Engineer: The target is 6,7-dimethyl-8-ribityllumazine synthase from the Patescibacteria group, possibly just one domain of it. The site spans several helices, a strand and adjoining loops.

Target sequence: MRNKKIRKKLYGAKYKIAIAKANFNGEITSGLLAGCLRALKECAVSDKNIKILEVPGSFELPLAAQKLAAANPHGGRVKKYDAVICLGAVIKGETKHDEYISSACSMGLVNVALKFNLPVLFAVLTTPNLELAKARAGDDDFNKGYEAGLAAVEILDNLAKI

Starting 80-residue minibinder: GDDDDDDRRLLAAAQSALHYFRDAADYDLDGEQARAIRSLAQELRNRLQSVARKHDLSPSARRALDRFEREAESIIRRFS

Predicted starting complex, target first:
Amino acid sequence: MRNKKIRKKLYGAKYKIAIAKANFNGEITSGLLAGCLRALKECAVSDKNIKILEVPGSFELPLAAQKLAAANPHGGRVKKYDAVICLGAVIKGETKHDEYISSACSMGLVNVALKFNLPVLFAVLTTPNLELAKARAGDDDFNKGYEAGLAAVEILDNLAKI
Amino acid sequence: GDDDDDDRRLLAAAQSALHYFRDAADYDLDGEQARAIRSLAQELRNRLQSVARKHDLSPSARRALDRFEREAESIIRRFS
């Protein structure tokens, strides 16, 4: 209750958010993206301040996040984006690399955050089957992309208070 | 100054890392994955401790550092 009411007061209109989305398992990752964009819209993040980058699969997300975290706008500012959100899905049993993909992705994304001092949120689903992945990528509050979008704005608002 | 901005940005990055570590606790991780998360949480804890030794932090930054350090310690124990 408290978090929902307080989040209606989150004003993210000025935050510049980069999203990296994996195309593998595209039905799932498109659902994660829709949830993420819904969260950002509820927080008043302007569409012009959202950049979406697509990569082949979840293994490529750390490199994409690094490129986005290192991005440097014209005009001398150090950082182009205030936060990076990564969206991916790994369904167990689809490849022999499922465990390696999950481990490499999580290690890489946290390392990017710590290396660039930049919030990196990620919803990289690892589920036993497609049905469970769909349940986390739907039109409700259980969408992991939606959770990541809300978390990104909350973290940026907390930064403003420090 | 530049150091204060770096410290605030580190705290935001720390919060995002801690968000991930809490989510990871909901999954059945193997030993390699658990060790990797513990190692990253230890690195984060060490960086937070280094910043906490500074004498010119604002009271709000000190409170955030204390909270994030305790969260990192909890994650380290969780994945031991």
């Amino acid at each position: 209750m408290r978090n929902k009411k307080i989040r209606k007061k989150l004003y993210g209109a000025k935050y510049k958010i980069a999203i990296a989305k994996a195309n593998f398992n595209g039905e799932i990752t498109s659902g994660l993206l829709a949830g993420c964009l819904r969260a950002l819209k509820e927080c008043a993040v302007s569409d012009k301040n959202i950049k979406i980058l697509e990569v082949p699969g979840s293994f490529e997300l750390p490199l994409a996040a690094q490129k986005l975290a290192a991005a440097n706008p014209h005009g001398g500012r150090v950082k182009k984006y205030d936060a990076v959100i990564c969206l991916g899905a790994v369904i167990k049993g689809e490849t022999k690399h499922d465990e390696y993909i999950s481990s490499a992705c999580s290690m890489g994304l946290v390392n990017v955050a710590l290396k660039f001092n930049l919030p990196v949120l990620f919803a990289v689903l690892t589920t036993p089957n497609l049905e469970l992945a769909k349940a986390r990528a739907g039109d409700d509050d259980f969408n992991k992309g939606y959770e990541a979008g809300l978390a990104a704005v909350e973290i940026l608002d907390n930064l403003a208070k420090i | 100054g530049d150091d204060d901005d770096d410290d605030r940005r580190l705290l935001a990055a720390a919060q995002s890392a801690l968000h991930y570590f809490r989510d990871a606790a909901d999954y059945d991780l193997d030993g390699e994955q658990a060790r990797a998360i513990r190692s990253l949480a230890q690195e984060l804890r060490n960086r937070l401790q280094s910043v906490a030794r500074k004498h010119d932090l604002s009271p709000s930054a000190r409170r955030a550092l204390d909270r994030f350090e305790r969260e990192a310690e909890s994650i380290i124990r969780r994945f031991s």

Analyst: Every structure and change in binding here is a computed estimate that no experiment has checked. Each trial mutates the best design so far, called the parent.

Engineer: The first trial is Q15I, L44F and R47H. On binder helix 1, Q15 touches target I155 and hydrogen-bonds to N158. On helix 2, L44 meets target L114, while R47 hydrogen-bonds to target N117 and the L114 backbone. What happens?

Analyst: The variant is predicted to bind far worse, so the starting design stays. No reliable pose emerges. Histidine may be too short for arginine's hydrogen bonds, and isoleucine cannot replace glutamine's, but the effects are inseparable.

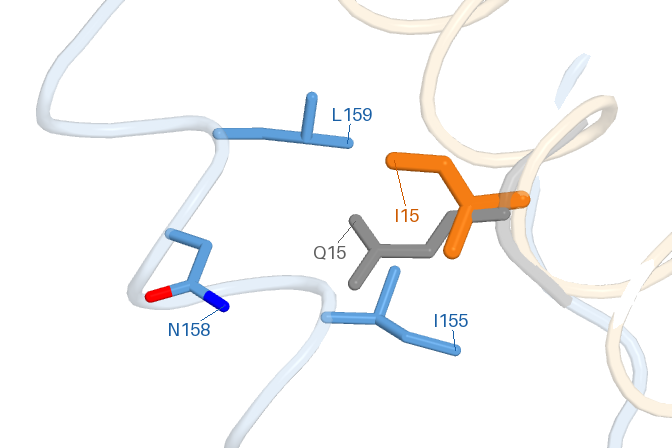
Q15I near target I155, N158 and L159, with the old side chain gray, the new one orange and target residues blue. Throughout, dashed lines are the polar contacts of just the one model drawn; the description keeps to bonds found in a majority of the models.

Engineer: What about H19R and F68T? H19, on helix 1, rests against target L121, and F68, on helix 3, has no stable target contact.

Analyst: This pair is predicted to bind better and becomes the parent. R19 lies against target A151, and binder L11 shifts from target I162 to L159. Arginine's reach and charge may suit a patch near acidic target E147, though F68T could contribute.

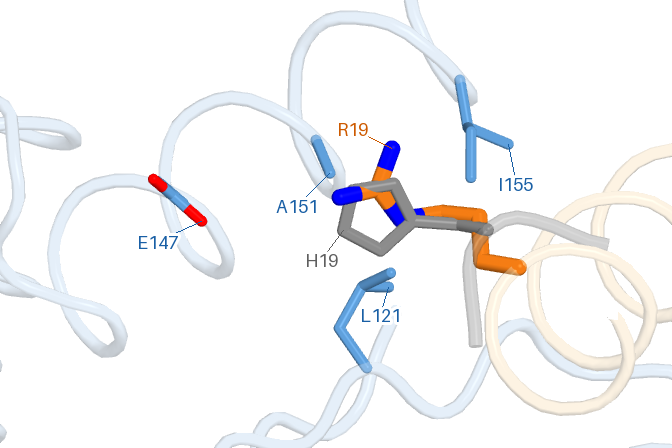
H19R with target L121, E147, A151 and I155.

Engineer: Next are D2E and Q15L on helix 1. D2 has no steady partner, and Q15 contacts target I155.

Analyst: They are predicted to bind worse and are dropped. L15 touches target I155 and L159, while E2 grazes target R77. The added hydrophobic contact doesn't explain the loss.

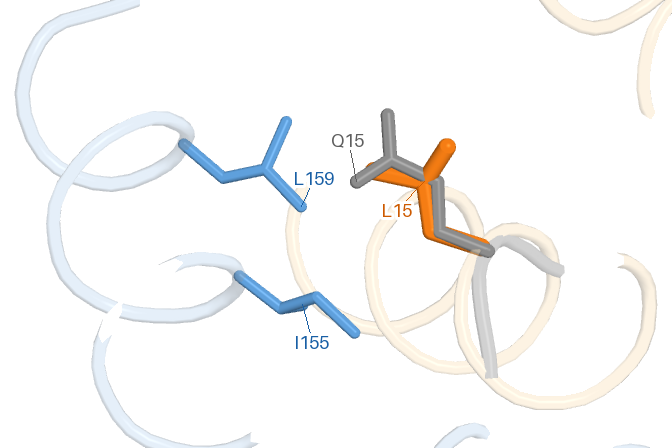
Q15L with target I155 and L159.

Engineer: And R8A with A13D, on the same helix? R8 skims target L159, A160 and I162, while A13 nestles against target A113, N117 and L118.

Analyst: That design is predicted to bind far worse, leaving the parent unchanged. It cannot be placed confidently. Aspartate probably forces a charge into a space suited to a methyl group, although losing R8 may also matter.

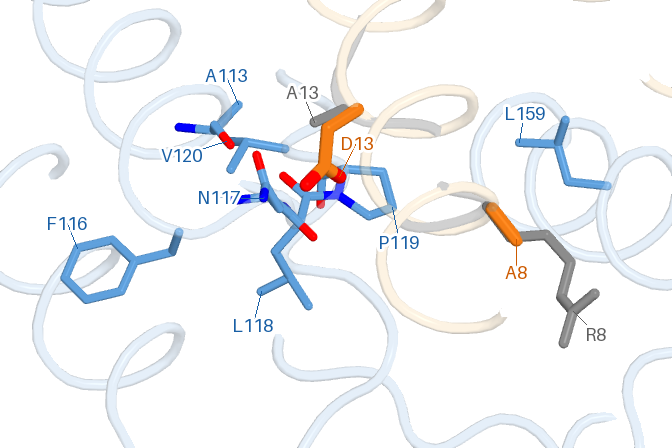
A13D and R8A overlaid on the parent's pose, near target A113, N117, L118 and L159.

Engineer: How do L11K, A12G and L40A fare? L11 contacts target L159, A12 meets target P119, and L40, on helix 2, lies against target M107, N111 and L114.

Analyst: Together they are predicted to bind far worse, and none is kept. There is no dependable pose, but each plausibly weakens nonpolar packing, and glycine may loosen the helix.

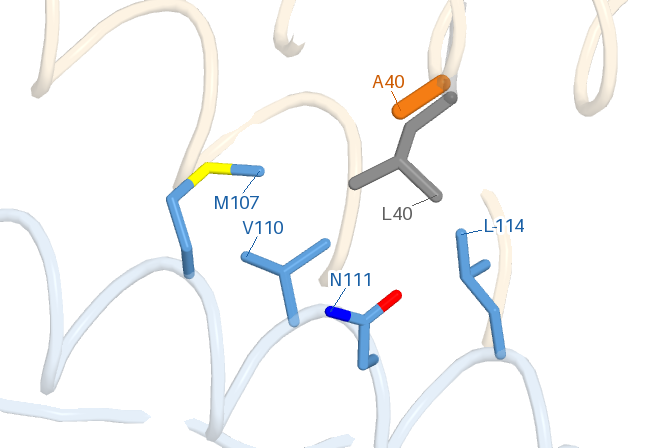
L40A overlaid on the parent's pose, with target M107, V110, N111 and L114.

Engineer: Consider L10Y, S16N and S60V. L10 touches target N117. S16, on helix 1, sits against target P119, V120 and L121, hydrogen-bonding to the V120 backbone. S60, on helix 3, brushes target K161 and I162.

Analyst: This variant is predicted to bind far worse and is discarded. Its placement is uncertain. Asparagine may be too large to reproduce serine's close bond to the strand, but the trial doesn't isolate it.

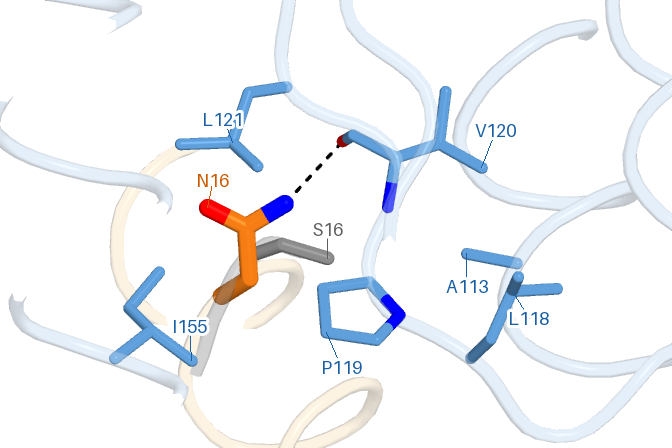
S16N with target P119, V120 and L121.

Engineer: What of Y20W, L29F and I37V? Y20, on helix 1, contacts target S106, M107, V110 and F122. Loop residue L29 has no regular partner, and I37, on helix 2, meets target M107.

Analyst: The combination is predicted to bind worse, so the parent stands. W20 keeps its partners except target M107, which V37 now only grazes. F29 brushes target S103, and binder L44 gains target L114. Thinner packing around that methionine may be the cost.

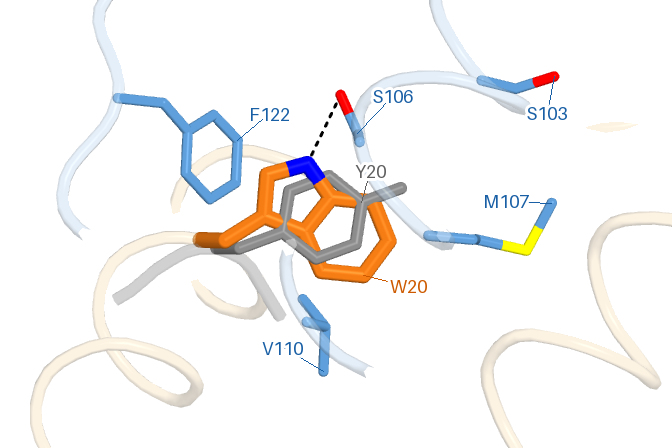
Y20W with target S106, M107, V110 and F122.

Engineer: Then come A12Y and R19F, where A12 rests on target P119 and R19 on target A151.

Analyst: The pair is predicted to bind far worse and is set aside. Without a trustworthy pose, I can only infer that tyrosine crowds the proline, or that phenylalanine removes a useful charge.

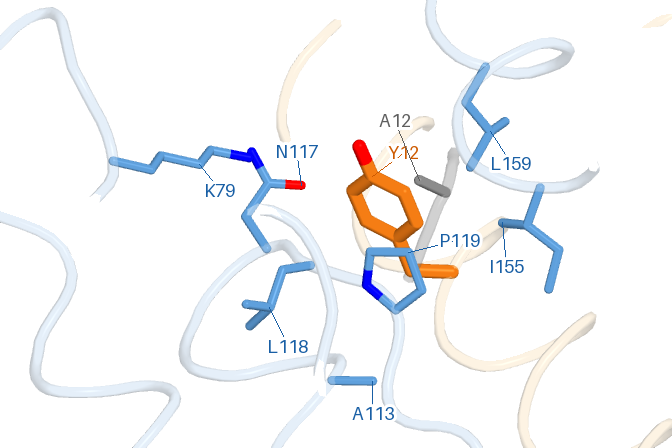
A12Y with target P119, I155 and L159.

Engineer: What about D23E, L40I and S60K? D23, on helix 1, has no lasting contact in this parent. L40 touches target M107, N111 and L114, and S60 skims target K161 and I162.

Analyst: This design is predicted to bind better, and all three carry forward. E23 forms a salt bridge with target K144, plausibly through glutamate's extra reach. I40 keeps target M107, and K60 still only skims its neighbors. Binder A17 gains target L114, while R8 and Q15 gain target L159. No mutation can take sole credit.

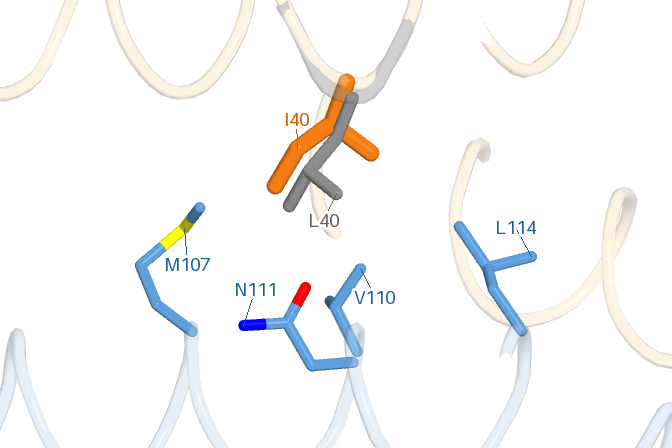
L40I with target M107, V110, N111 and L114.

Engineer: Next are R19H and D66S. R19 contacts target A151, while D66, on helix 3, has no steady target partner.

Analyst: They are predicted to bind far worse, so neither stays. H19 returns to target L121, the packing just gained by binder R8, Q15 and A17 disappears, and binder E23 sits near like-charged target E147. Arginine may have been offsetting that repulsion, though D66S isn't excluded.

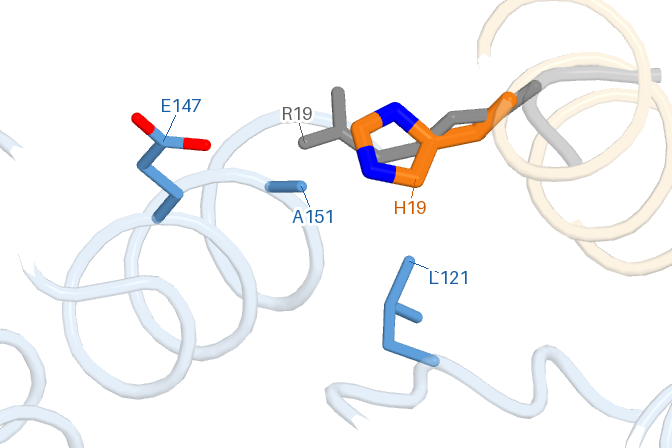
R19H with target L121, E147 and A151.

Engineer: And A12G with E23N? A12 lies against target P119, and E23 pairs with target K144.

Analyst: That variant is predicted to bind worse, and the parent remains. G12 only grazes target P119, I155 and L159, and N23 holds no stable contact. Losing the methyl group, the salt bridge or both is the likely cause.

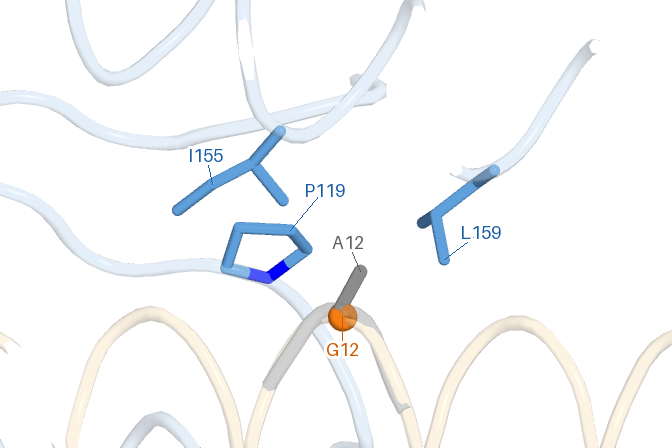
A12G with target P119, I155 and L159.

Engineer: How about D6E, Q15L and E32G? D6, on helix 1, forms a salt bridge with target R77, Q15 touches target I155 and L159, and E32, on helix 2, has no consistent contact.

Analyst: These are predicted to bind worse and are not retained. E6 loses the bridge and brushes target N117, L15 keeps the same partners, and G32 gains none. The lost bridge or a more flexible helix could be responsible. Leucine at 15 again shows no evident benefit.

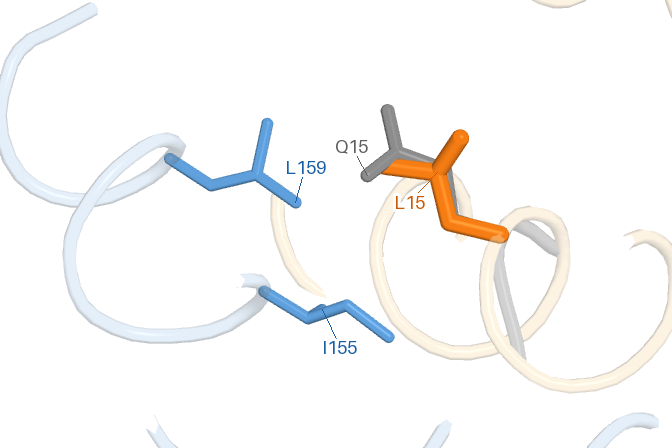
Q15L beside target I155 and L159.

Engineer: What follows from D2E, Q33E and A61L? D2 grazes target R77. Q33, on helix 2, hydrogen-bonds to target S103, and A61, on helix 3, just reaches target I162.

Analyst: The result is predicted to bind better and becomes the parent. E2 has no steady contact, E33 keeps the hydrogen bond, and L61 settles against target I162, whose backbone now bonds to binder R8. A charged hydrogen-bond acceptor and fuller nonpolar packing could each help.

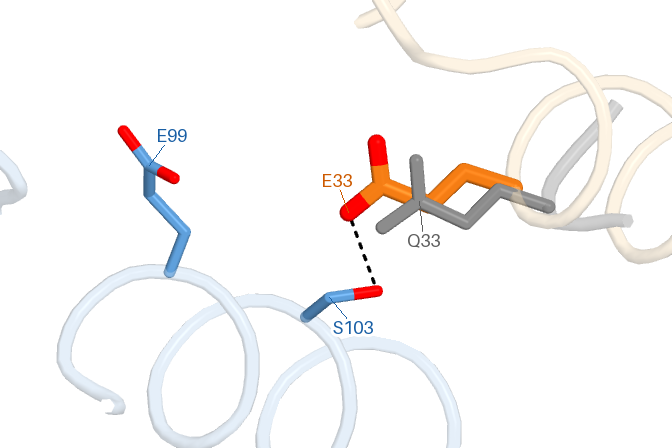
Q33E with target E99 and S103.

Engineer: Take D4A, L10I and E33Q. D4, on helix 1, has no stable partner, L10 contacts target N117, and E33 bonds to target S103.

Analyst: This set is predicted to bind far worse and is dropped. A4 stays unengaged and I10 keeps its contact, but Q33 loses the bond, and binder A17, I37 and A64 lose packing. Glutamate may anchor helix 2 more firmly, yet glutamine makes that bond in an earlier parent, so the explanation is incomplete.

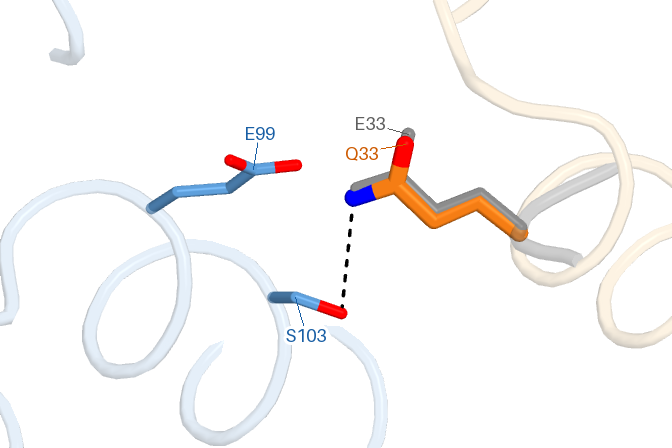
E33Q with target E99 and S103.

Engineer: And R9A, A36Y and K60R, one on each helix? R9 touches target N117, A36 brushes target M107, and K60 now rests on target I162.

Analyst: The variant is predicted to bind far worse, so the parent holds. A9 keeps target N117, Y36 lies against target M107, and R60 adds a bond to the target K161 backbone. However, binder L10, A17 and I40 lose their packing, perhaps because tyrosine displaces its neighbors.

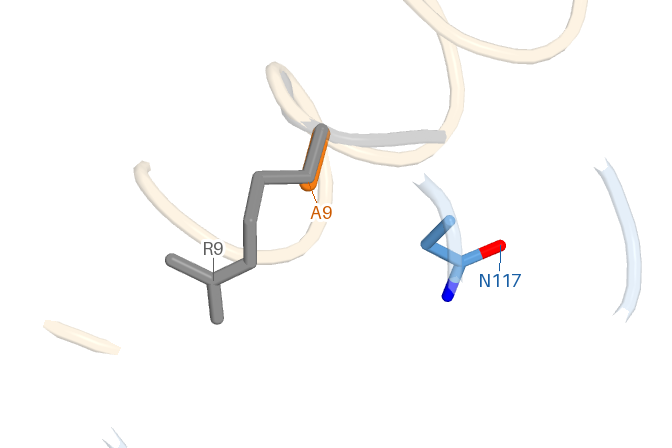
R9A with target N117.

Engineer: Which design is best overall?

Analyst: The one carrying D2E, H19R, D23E, Q33E, L40I, S60K, A61L and F68T. It is predicted to bind far better than the start, with a confidently modeled interface.

Final sequence: GEDDDDDRRLLAAAQSALRYFREAADYDLDGEEARAIRSIAQELRNRLQSVARKHDLSPKLRRALDRTEREAESIIRRFS

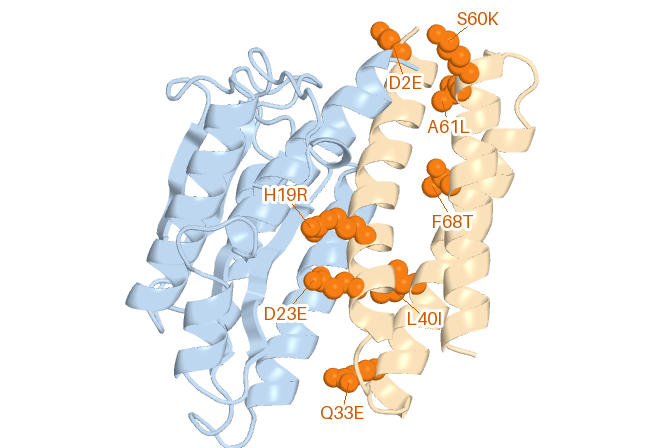
The final complex, with the target pale blue, the binder pale orange and side chains that differ from the start as orange spheres.

Engineer: What does this target want from a binder?

Analyst: The predictions favor a closely fitting helix 1, though grouped mutations make each preference an inference. That means alanines at 12 and 13 against target P119 and A113, serine at 16 for the target V120 backbone, and tyrosine at 20 against target V110 and F122. Long charged side chains suit 19 and 23, with arginine by target A151 and glutamate reaching target K144.

On helix 2, they favor glutamate at 33 for target S103, isoleucines at 37 and 40 around target M107, and arginine at 47 for target L114 and N117. On helix 3, leucine at 61 covers target I162. They argue against bulk or charge at the snug positions 12, 13 and 16, glycine in the helices, leucine at 15, and new contacts that come at the expense of existing packing.